Side-chain replacements in an antibody Fv designed against toxin CcdB

The target is the toxin CcdB from Alphaproteobacteria: MAVFSVHRIRQTAQRVVVLQYPGLDTGPALMVAPLYPAEAKLELEVVTPRVEIGGEAFLVATHLMAAVHRGDLGAAETSLAAYEYPIAKAINRLFFGI

The starting Fv, numbered sequentially along each chain, is: VH: DVKLVESGGGLVKLGGSLKLSCAASGFTFSDSYMSWVRQTPEKRLELVATISADEDETYHPDTMKGRFTISRDNAKNTLYLQMSSLKSEDTALYYCARVDENNPGAFEYWGQGTTLTVSS VL: DVVMTQTPLSLPVSLGDPASISCRSSQSVLDIFGENQLHWYLQKPGQSPKLLIYKADNRASGVPDKFSGSGSGTDFTLKISRVEAEDQGVYFCSQQMYLQATFGGGTKLEIK

Here is the predicted structure of the unmutated complex.
């Protein structure tokens, strides 16, 4: 699975983005963040960057990052690679305060 | 506009079979999780089945397991429910519902329903 | 299955008064991302159910702000600040964990 690929968790239908470099062997676990429709109450400065999927705005909730089983992800629906900079900035802010 | 139109209901004998259809329009059907939800004469709502957008996952409650099969034809924008071994307790109004594409876990859109009556 | 218990089953309310409906789940409906998978629907007479509140406290599109949801885990509440005649109908709570939706028994709200 490519970093920044968007999938649904098949059992819940929740959209997630893969935030893990694919060259790592972490067994069945894969780090993802949920994608939520952009709403003011969910938005955090820098940490929840805005992205567009199918013409609709979503927040990448990097602060809600979790490990999921690779087998629970459906097919890739799209990629957020175009948003690499704001997503990387969010991760750096979240973990390192940068 | 999102539109869900159920059809295929009617009167069926105990132990009989029937297939319901739901015609969908106004959204990308192949990207949506879809469900059948029924309302009993006592007005209780019960999930009958759910199917994922790509058909990889289906769910049927234990009370319907083995008797009801959800399916879809993404080329025809149509959801189906195959019912067999019908019992009197299956008499209900059957709704087609779309799982909210932006907030999964909720049913944002419902059809008008089609009535199944099971008689002896 | 996750059992959803609503109280009260019948709620007669005077026009303009507030109303409150309780929903309790037999298991937590909090998902791995910290969202409560608890939803409220209103079914007006002769109509299909309509989504009112999703994920415990989010109003669906077009829903007036007199409706509010609260709660987490297993105990949830729907509040209506001022009941009007158009608010009559049956209110259902529902959970949908793992594509396995279950519904409460409903609360019939009527103007007395």
């Amino acid at each position: 699975m490519a970093v920044f690929s968007v999938h649904r968790i098949r059992q819940t239908a929740q959209r997630v983005v893969v935030l893990q470099y694919p060259g790592l062997d972490t067994g069945p676990a894969l780090m993802v963040a949920p994608l939520y429709p952009a709403e003011a109450k969910l938005e955090l400065e820098v940490v929840t960057p805005r992205v567009e999927i199918g013409g609709e705005a979503f927040l990448v909730a990097t602060h809600l990052m979790a490990a999921v089983h690779r087998g629970d992800l459906g097919a890739a629906e799209t990629s957020l690679a175009a948003y690499e900079y704001p997503i990387a900035k969010a991760i750096n802010r979240l973990f390192f305060g940068i | 506009d999102v539109k869900l139109v159920e059809s295929g209901g009617g009167l069926v004998k105990l132990g009989g079979s029937l297939k319901l259809s739901c015609a969908a329009s106004g959204f990308t059907f192949s990207d949506s999780y879809m469900s059948w939800v029924r309302q009993t004469p006592e007005k209780r709502l019960e999930l009958v089945a759910t199917i994922s957008a790509d058909e990889d996952e289906t769910y049927h409650p234990d009370t319907m397991k083995g008797r009801f099969t959800i399916s879809r034809d993404n080329a025809k924008n149509t959801l189906y429910l195959q019912m067999s071994s019908l019992k009197s307790e299956d008499t209900a109004l059957y709704y087609c519902a779309r799982v909210d594409e932006n907030n999964p876990g909720a049913f944002e859109y419902w059809g008008q329903g089609t009535t199944l009556t099971v008689s002896s | 299955d996750v059992v959803m218990t609503q109280t009260p089953l019948s709620l007669p309310v005077s026009l303009g008064d507030p109303a409150s409906i309780s929903c309790r789940s037999s298991q937590s409906v909090l998902d791995i991302f910290g969202e409560n998978q608890l939803h409220w629907y209103l079914q007006k007479p002769g109509q299909s159910p309509k989504l009112l509140i999703y994920k415990a406290d989010n109003r669906a599109s077009g829903v007036p702000d007199k409706f509010s949801g609260s709660g987490s885990g297993t105990d949830f509440t729907l509040k209506i600040s001022r009941v009007e005649a158009e608010d009559q109908g049956v209110y259902f709570c529902s959970q949908q964990m793992y594509l396995q939706a279950t519904f409460g028994g409903g609360t019939k709200l009527e103007i007395k």

All structures and effects described here are computed predictions for the binding interface, not measurements.

The first variant, VH E57D/VL Y98Q, is predicted to stabilize the complex and becomes the incumbent, the design on which further replacements are made. In CDR-H2, the shorter VH Asp57 preserves the salt bridge to target Arg10, while nearby VH Tyr59 comes to rest against target Gln11. VL residue 98 only grazes the target in either form. Neither replacement can be credited alone.

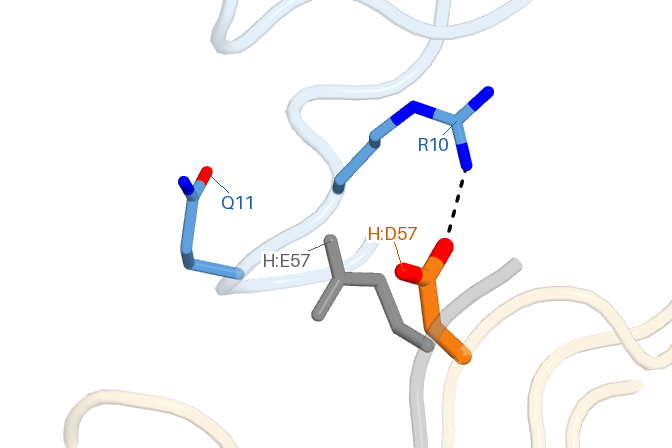
VH E57D beside target Arg10 and Gln11, with the old side chain gray, the new one orange and target residues blue. Only one of the repeated predictions is pictured each time, with dashes for its possible hydrogen bonds; the text follows the consensus of the predictions, so the two can differ.

For VL F33W/VL L99N, the predicted effect is strongly negative. In the incumbent, VL Phe33 of CDR-L1 sits in a largely nonpolar target patch that includes Ile9, Val16, Pro34 and Ala66, and VL Leu99 lies against target Gln11 and Thr12. The variant cannot be placed reliably. Tryptophan may be too bulky, or asparagine a poor substitute for leucine's nonpolar surface.

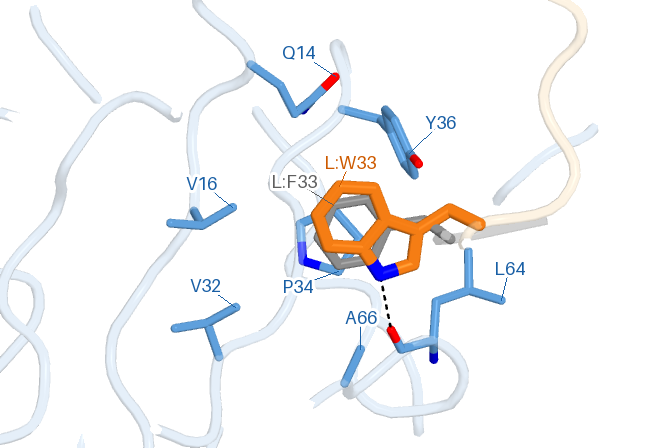
VL F33W with target residues including Val16, Pro34 and Ala66.

VH Y59G/VH E101L is computed to be highly unfavorable. VH Tyr59 had hydrogen-bonded to the backbone of target Arg10 and leaned on Gln11, while VH Glu101 bonded through its own backbone to target Arg15. No dependable binding mode emerges. Glycine removes the ring and may loosen the chain, although leucine could share the blame.

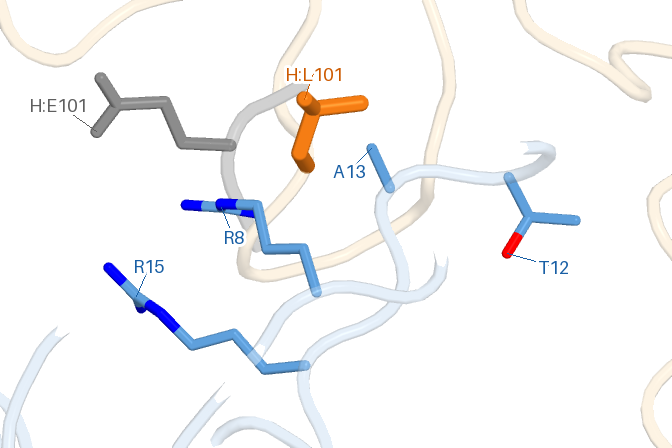
VH E101L with target Arg8, Thr12, Ala13 and Arg15.

VH P104Y/VL E35I is predicted to destabilize the complex. VH Pro104 in CDR-H3 fits against target Ala13 and Gln14, whereas tyrosine finds no lasting partner. VL Glu35 rests on target Tyr36, which isoleucine merely brushes. VH Tyr59 also loses its hydrogen bond, suggesting a disturbance beyond the replaced sites.

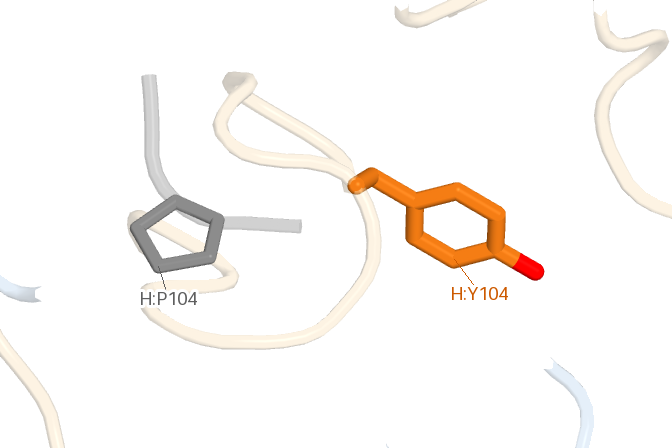
VH P104Y, with the old binder laid onto the new pose and no target residue close enough to draw.

With VH E101S/VL M97L the predicted effect is positive, and both replacements are carried forward. VH Ser101 retains the bond to target Arg15, as a backbone interaction needs no carboxylate. VL Leu97 lightly touches target Thr12, where methionine had no steady contact. These small differences leave the gain largely unexplained.

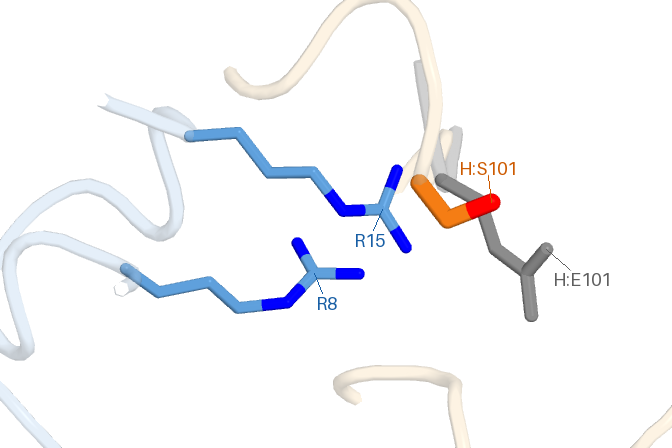
VH E101S with target Arg8 and Arg15.

The pair VH D31L/VL F33D is predicted to destabilize the complex severely. VH Asp31 in CDR-H1 had made a backbone hydrogen bond to target Arg8, but the variant yields no trustworthy pose for comparison. The likelier cause is VL Asp33, since burying a charge in the target's nonpolar patch would cost hydration and forfeit the ring's packing.

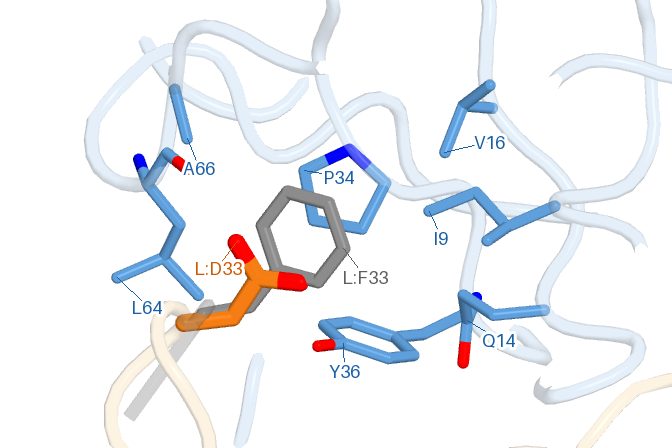
VL F33D laid onto the earlier design's pose, with target residues including Ile9, Val16 and Pro34.

VH Y59R/VL K55N is computed to be neutral, so the incumbent stays. VH Arg59 only skims target Arg10 and Gln11, which tyrosine had engaged, and VL residue 55 remains marginal. New CDR-L2 packing, by VL Tyr54 on target Pro37 and VL Asp57 on target Lys41, may offset the loss.

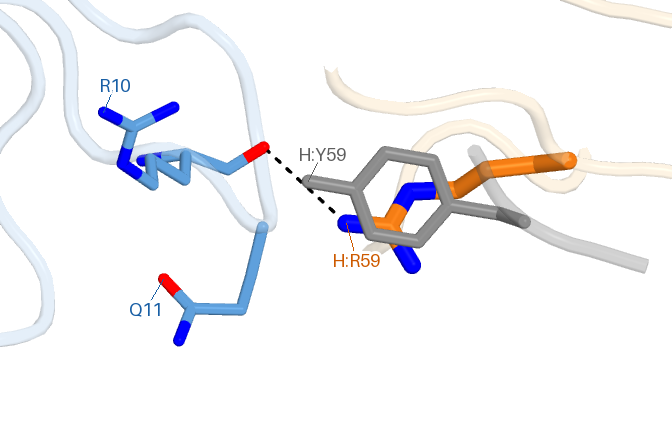
VH Y59R with target Arg10 and Gln11.

The single replacement VH N103Y has essentially no predicted effect and is not kept. Tyrosine maintains asparagine's contact with target Pro37 and adds a hydrogen bond to target Glu39. That bond may do little more than replace bonds to water.

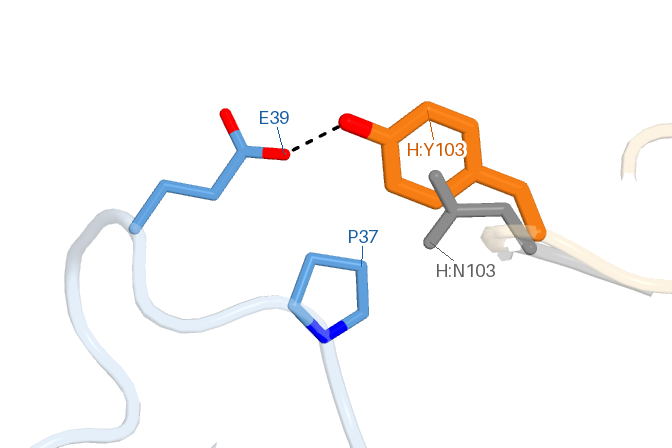
VH N103Y with target Pro37 and Glu39.

For VH Y59R/VH P104A, the predicted effect is negative. VH Arg59 reaches target Gln11 but lacks tyrosine's hydrogen bond, and VH Ala104 gives up proline's hold on target Ala13 and Gln14. The salt bridge from VH Asp57 to target Arg10 also disappears. Because VH Y59R was tolerated in another pairing, suspicion falls on losing the proline, whose ring may shape CDR-H3.

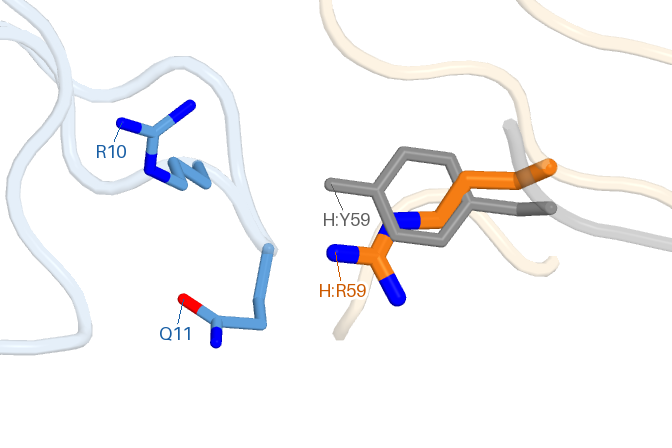
VH Y59R in this variant, beside target Arg10 and Gln11.

VL F33V/VL E35I is computed to be very unfavorable. The original residues cover the nonpolar target patch and neighboring Tyr36; with these two branched side chains, no convincing arrangement is found. Hydrophobicity alone appears insufficient, perhaps because valine cannot span the surface that phenylalanine does.

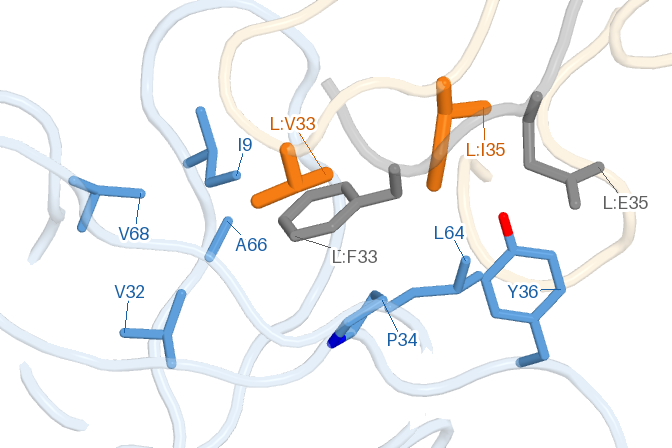
VL F33V/VL E35I with target residues including Ile9, Pro34, Tyr36 and Leu64.

VH S101R/VL E35F leaves predicted stability about where it was, and the incumbent stands. VH Arg101 exchanges the backbone bond to target Arg15 for a salt bridge to target Glu56, while VL Phe35 extends from target Tyr36 to Leu64. Packing lost elsewhere, on target Pro37 and Val32, may cancel these gains.

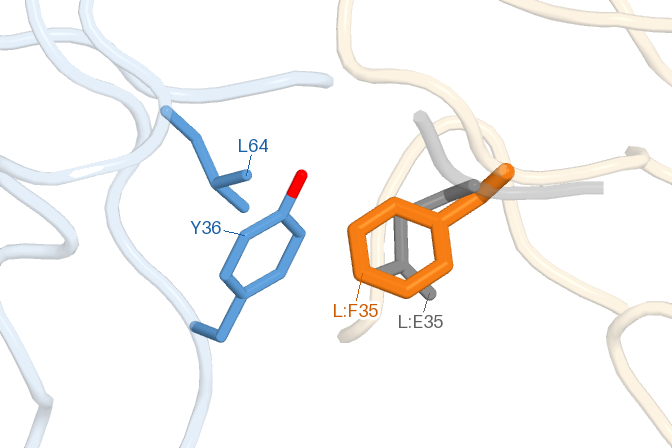
VL E35F with target Tyr36 and Leu64.

VH D57Y/VL E35F is computed to be favorable and becomes the incumbent. VH Tyr57 lies along target Arg10 and Gln11, and neighboring VH Asp56 takes over the salt bridge to that arginine. VH Tyr33 also closes against it, though VH Tyr59 loses its hydrogen bond. VL Phe35 meets target Leu42 and Leu64 as well as Tyr36. Both new rings plausibly help by adding packing while the arginine's charge stays paired, but this variant does not separate them.

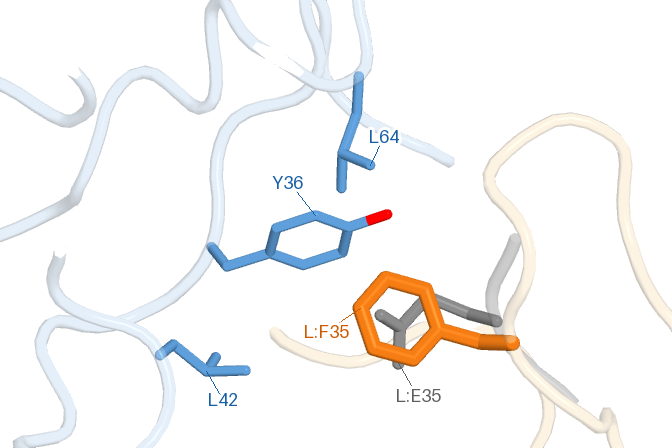
VL E35F with target Tyr36, Leu42 and Leu64.

The predicted effect of VH N102D/VH G105S is negligible, and neither replacement is retained. VH Asn102 hydrogen-bonds to target Arg15 and Glu56 and contacts Pro37 and Phe58; aspartate instead brings like charge near that glutamate. VH residue 105 remains without a steady partner. A new main-chain hydrogen bond between VL Leu99 and target Gln11 may compensate.

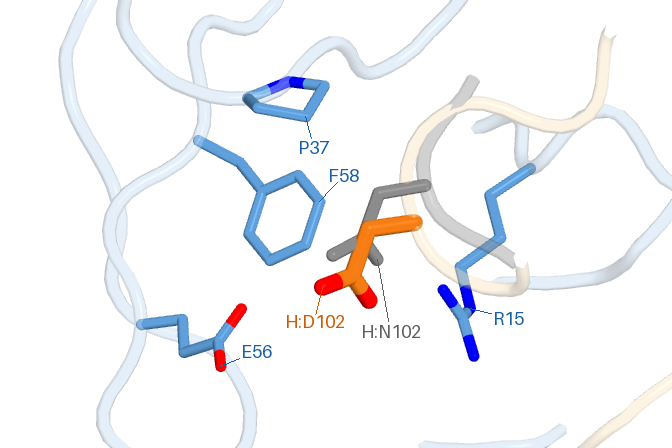
VH N102D with target Arg15, Pro37, Glu56 and Phe58.

On its own, VH E108D is predicted to stabilize the complex, and it joins the incumbent. Neither acid makes lasting contact with the target from this CDR-H3 position, and VH Asn102 actually loses its hydrogen bonds and its contact with target Pro37. The contacts do not explain the improvement.

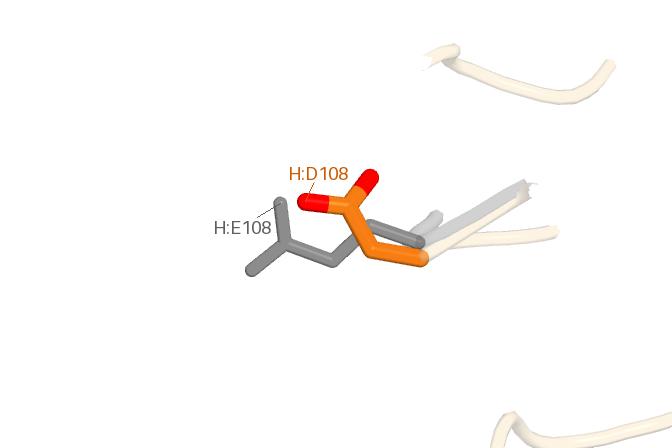
VH E108D, with no target residue close enough to draw.

VH N102D/VL F35V is computed to make little difference and is set aside. VH Asp102 keeps asparagine's contact with target Phe58 and gains a salt bridge to Arg15, although it sits near the negative Glu56. VL Val35 loses both target leucines and scarcely reaches Tyr36. The salt bridge may balance the lost packing, or the ring may matter less than its contacts suggest.

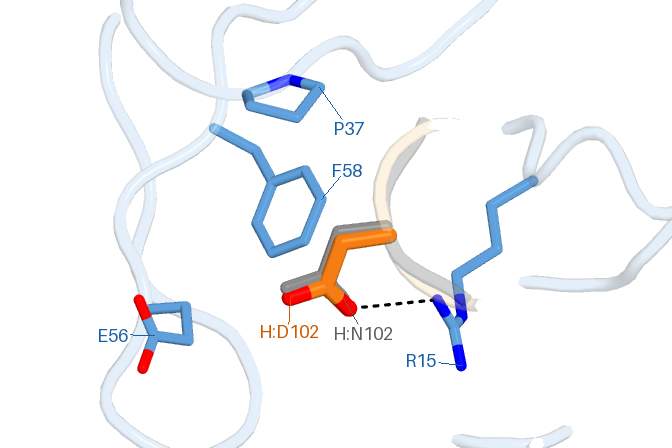
VH N102D in this variant, among target Arg15, Pro37, Glu56 and Phe58.

For VH Y57S, the predicted effect is negative, so tyrosine stays. Its ring lies across target Arg10 and Gln11, whereas serine only grazes the arginine, and contacts regained by CDR-H3 do not make up the difference. As a lone replacement, this supports a contribution from the ring's packing.

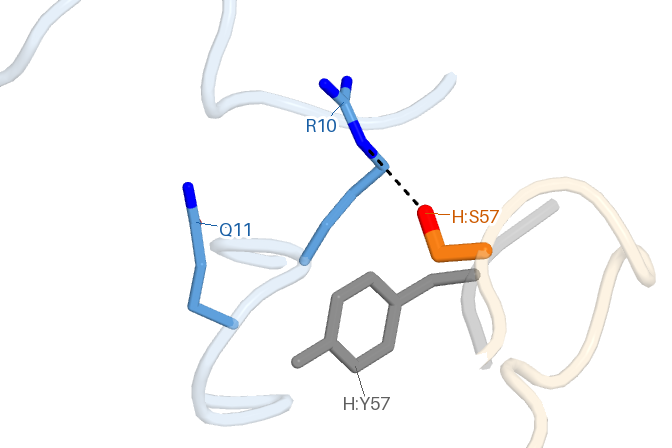
VH Y57S with target Arg10 and Gln11.

The best design carries VH E57Y/E101S/E108D and VL E35F/M97L/Y98Q, and is computed to be far more favorable than the start, with a confidently predicted interface: VH: DVKLVESGGGLVKLGGSLKLSCAASGFTFSDSYMSWVRQTPEKRLELVATISADEDYTYHPDTMKGRFTISRDNAKNTLYLQMSSLKSEDTALYYCARVDSNNPGAFDYWGQGTTLTVSS VL: DVVMTQTPLSLPVSLGDPASISCRSSQSVLDIFGFNQLHWYLQKPGQSPKLLIYKADNRASGVPDKFSGSGSGTDFTLKISRVEAEDQGVYFCSQQLQLQATFGGGTKLEIK

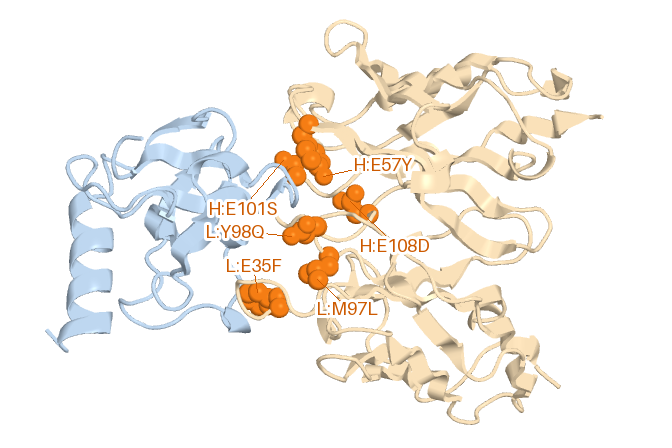
The whole final complex, with the target pale blue, the binder pale orange and side chains that differ from the start as orange spheres.

Against CcdB, the predictions favor phenylalanine at VL 33 for the nonpolar patch around target Ile9, Val16, Pro34 and Ala66, and proline at VH 104 beside target Ala13. Variants with tryptophan, valine or aspartate at the former, or tyrosine or alanine at the latter, all fare worse, although each carries a second replacement. Target Arg10 is best served by tyrosine at VH 57, with VH Asp56 supplying the countercharge. Phenylalanine at VL 35 suits target Tyr36, Leu42 and Leu64 but appears less essential, and aspartate is preferred to glutamate at VH 108 for reasons unseen. The predictions argue against serine at VH 57 and against combining VH Gly59 with VH Leu101, and they show little net return from extra hydrogen bonds or salt bridges along CDR-H3.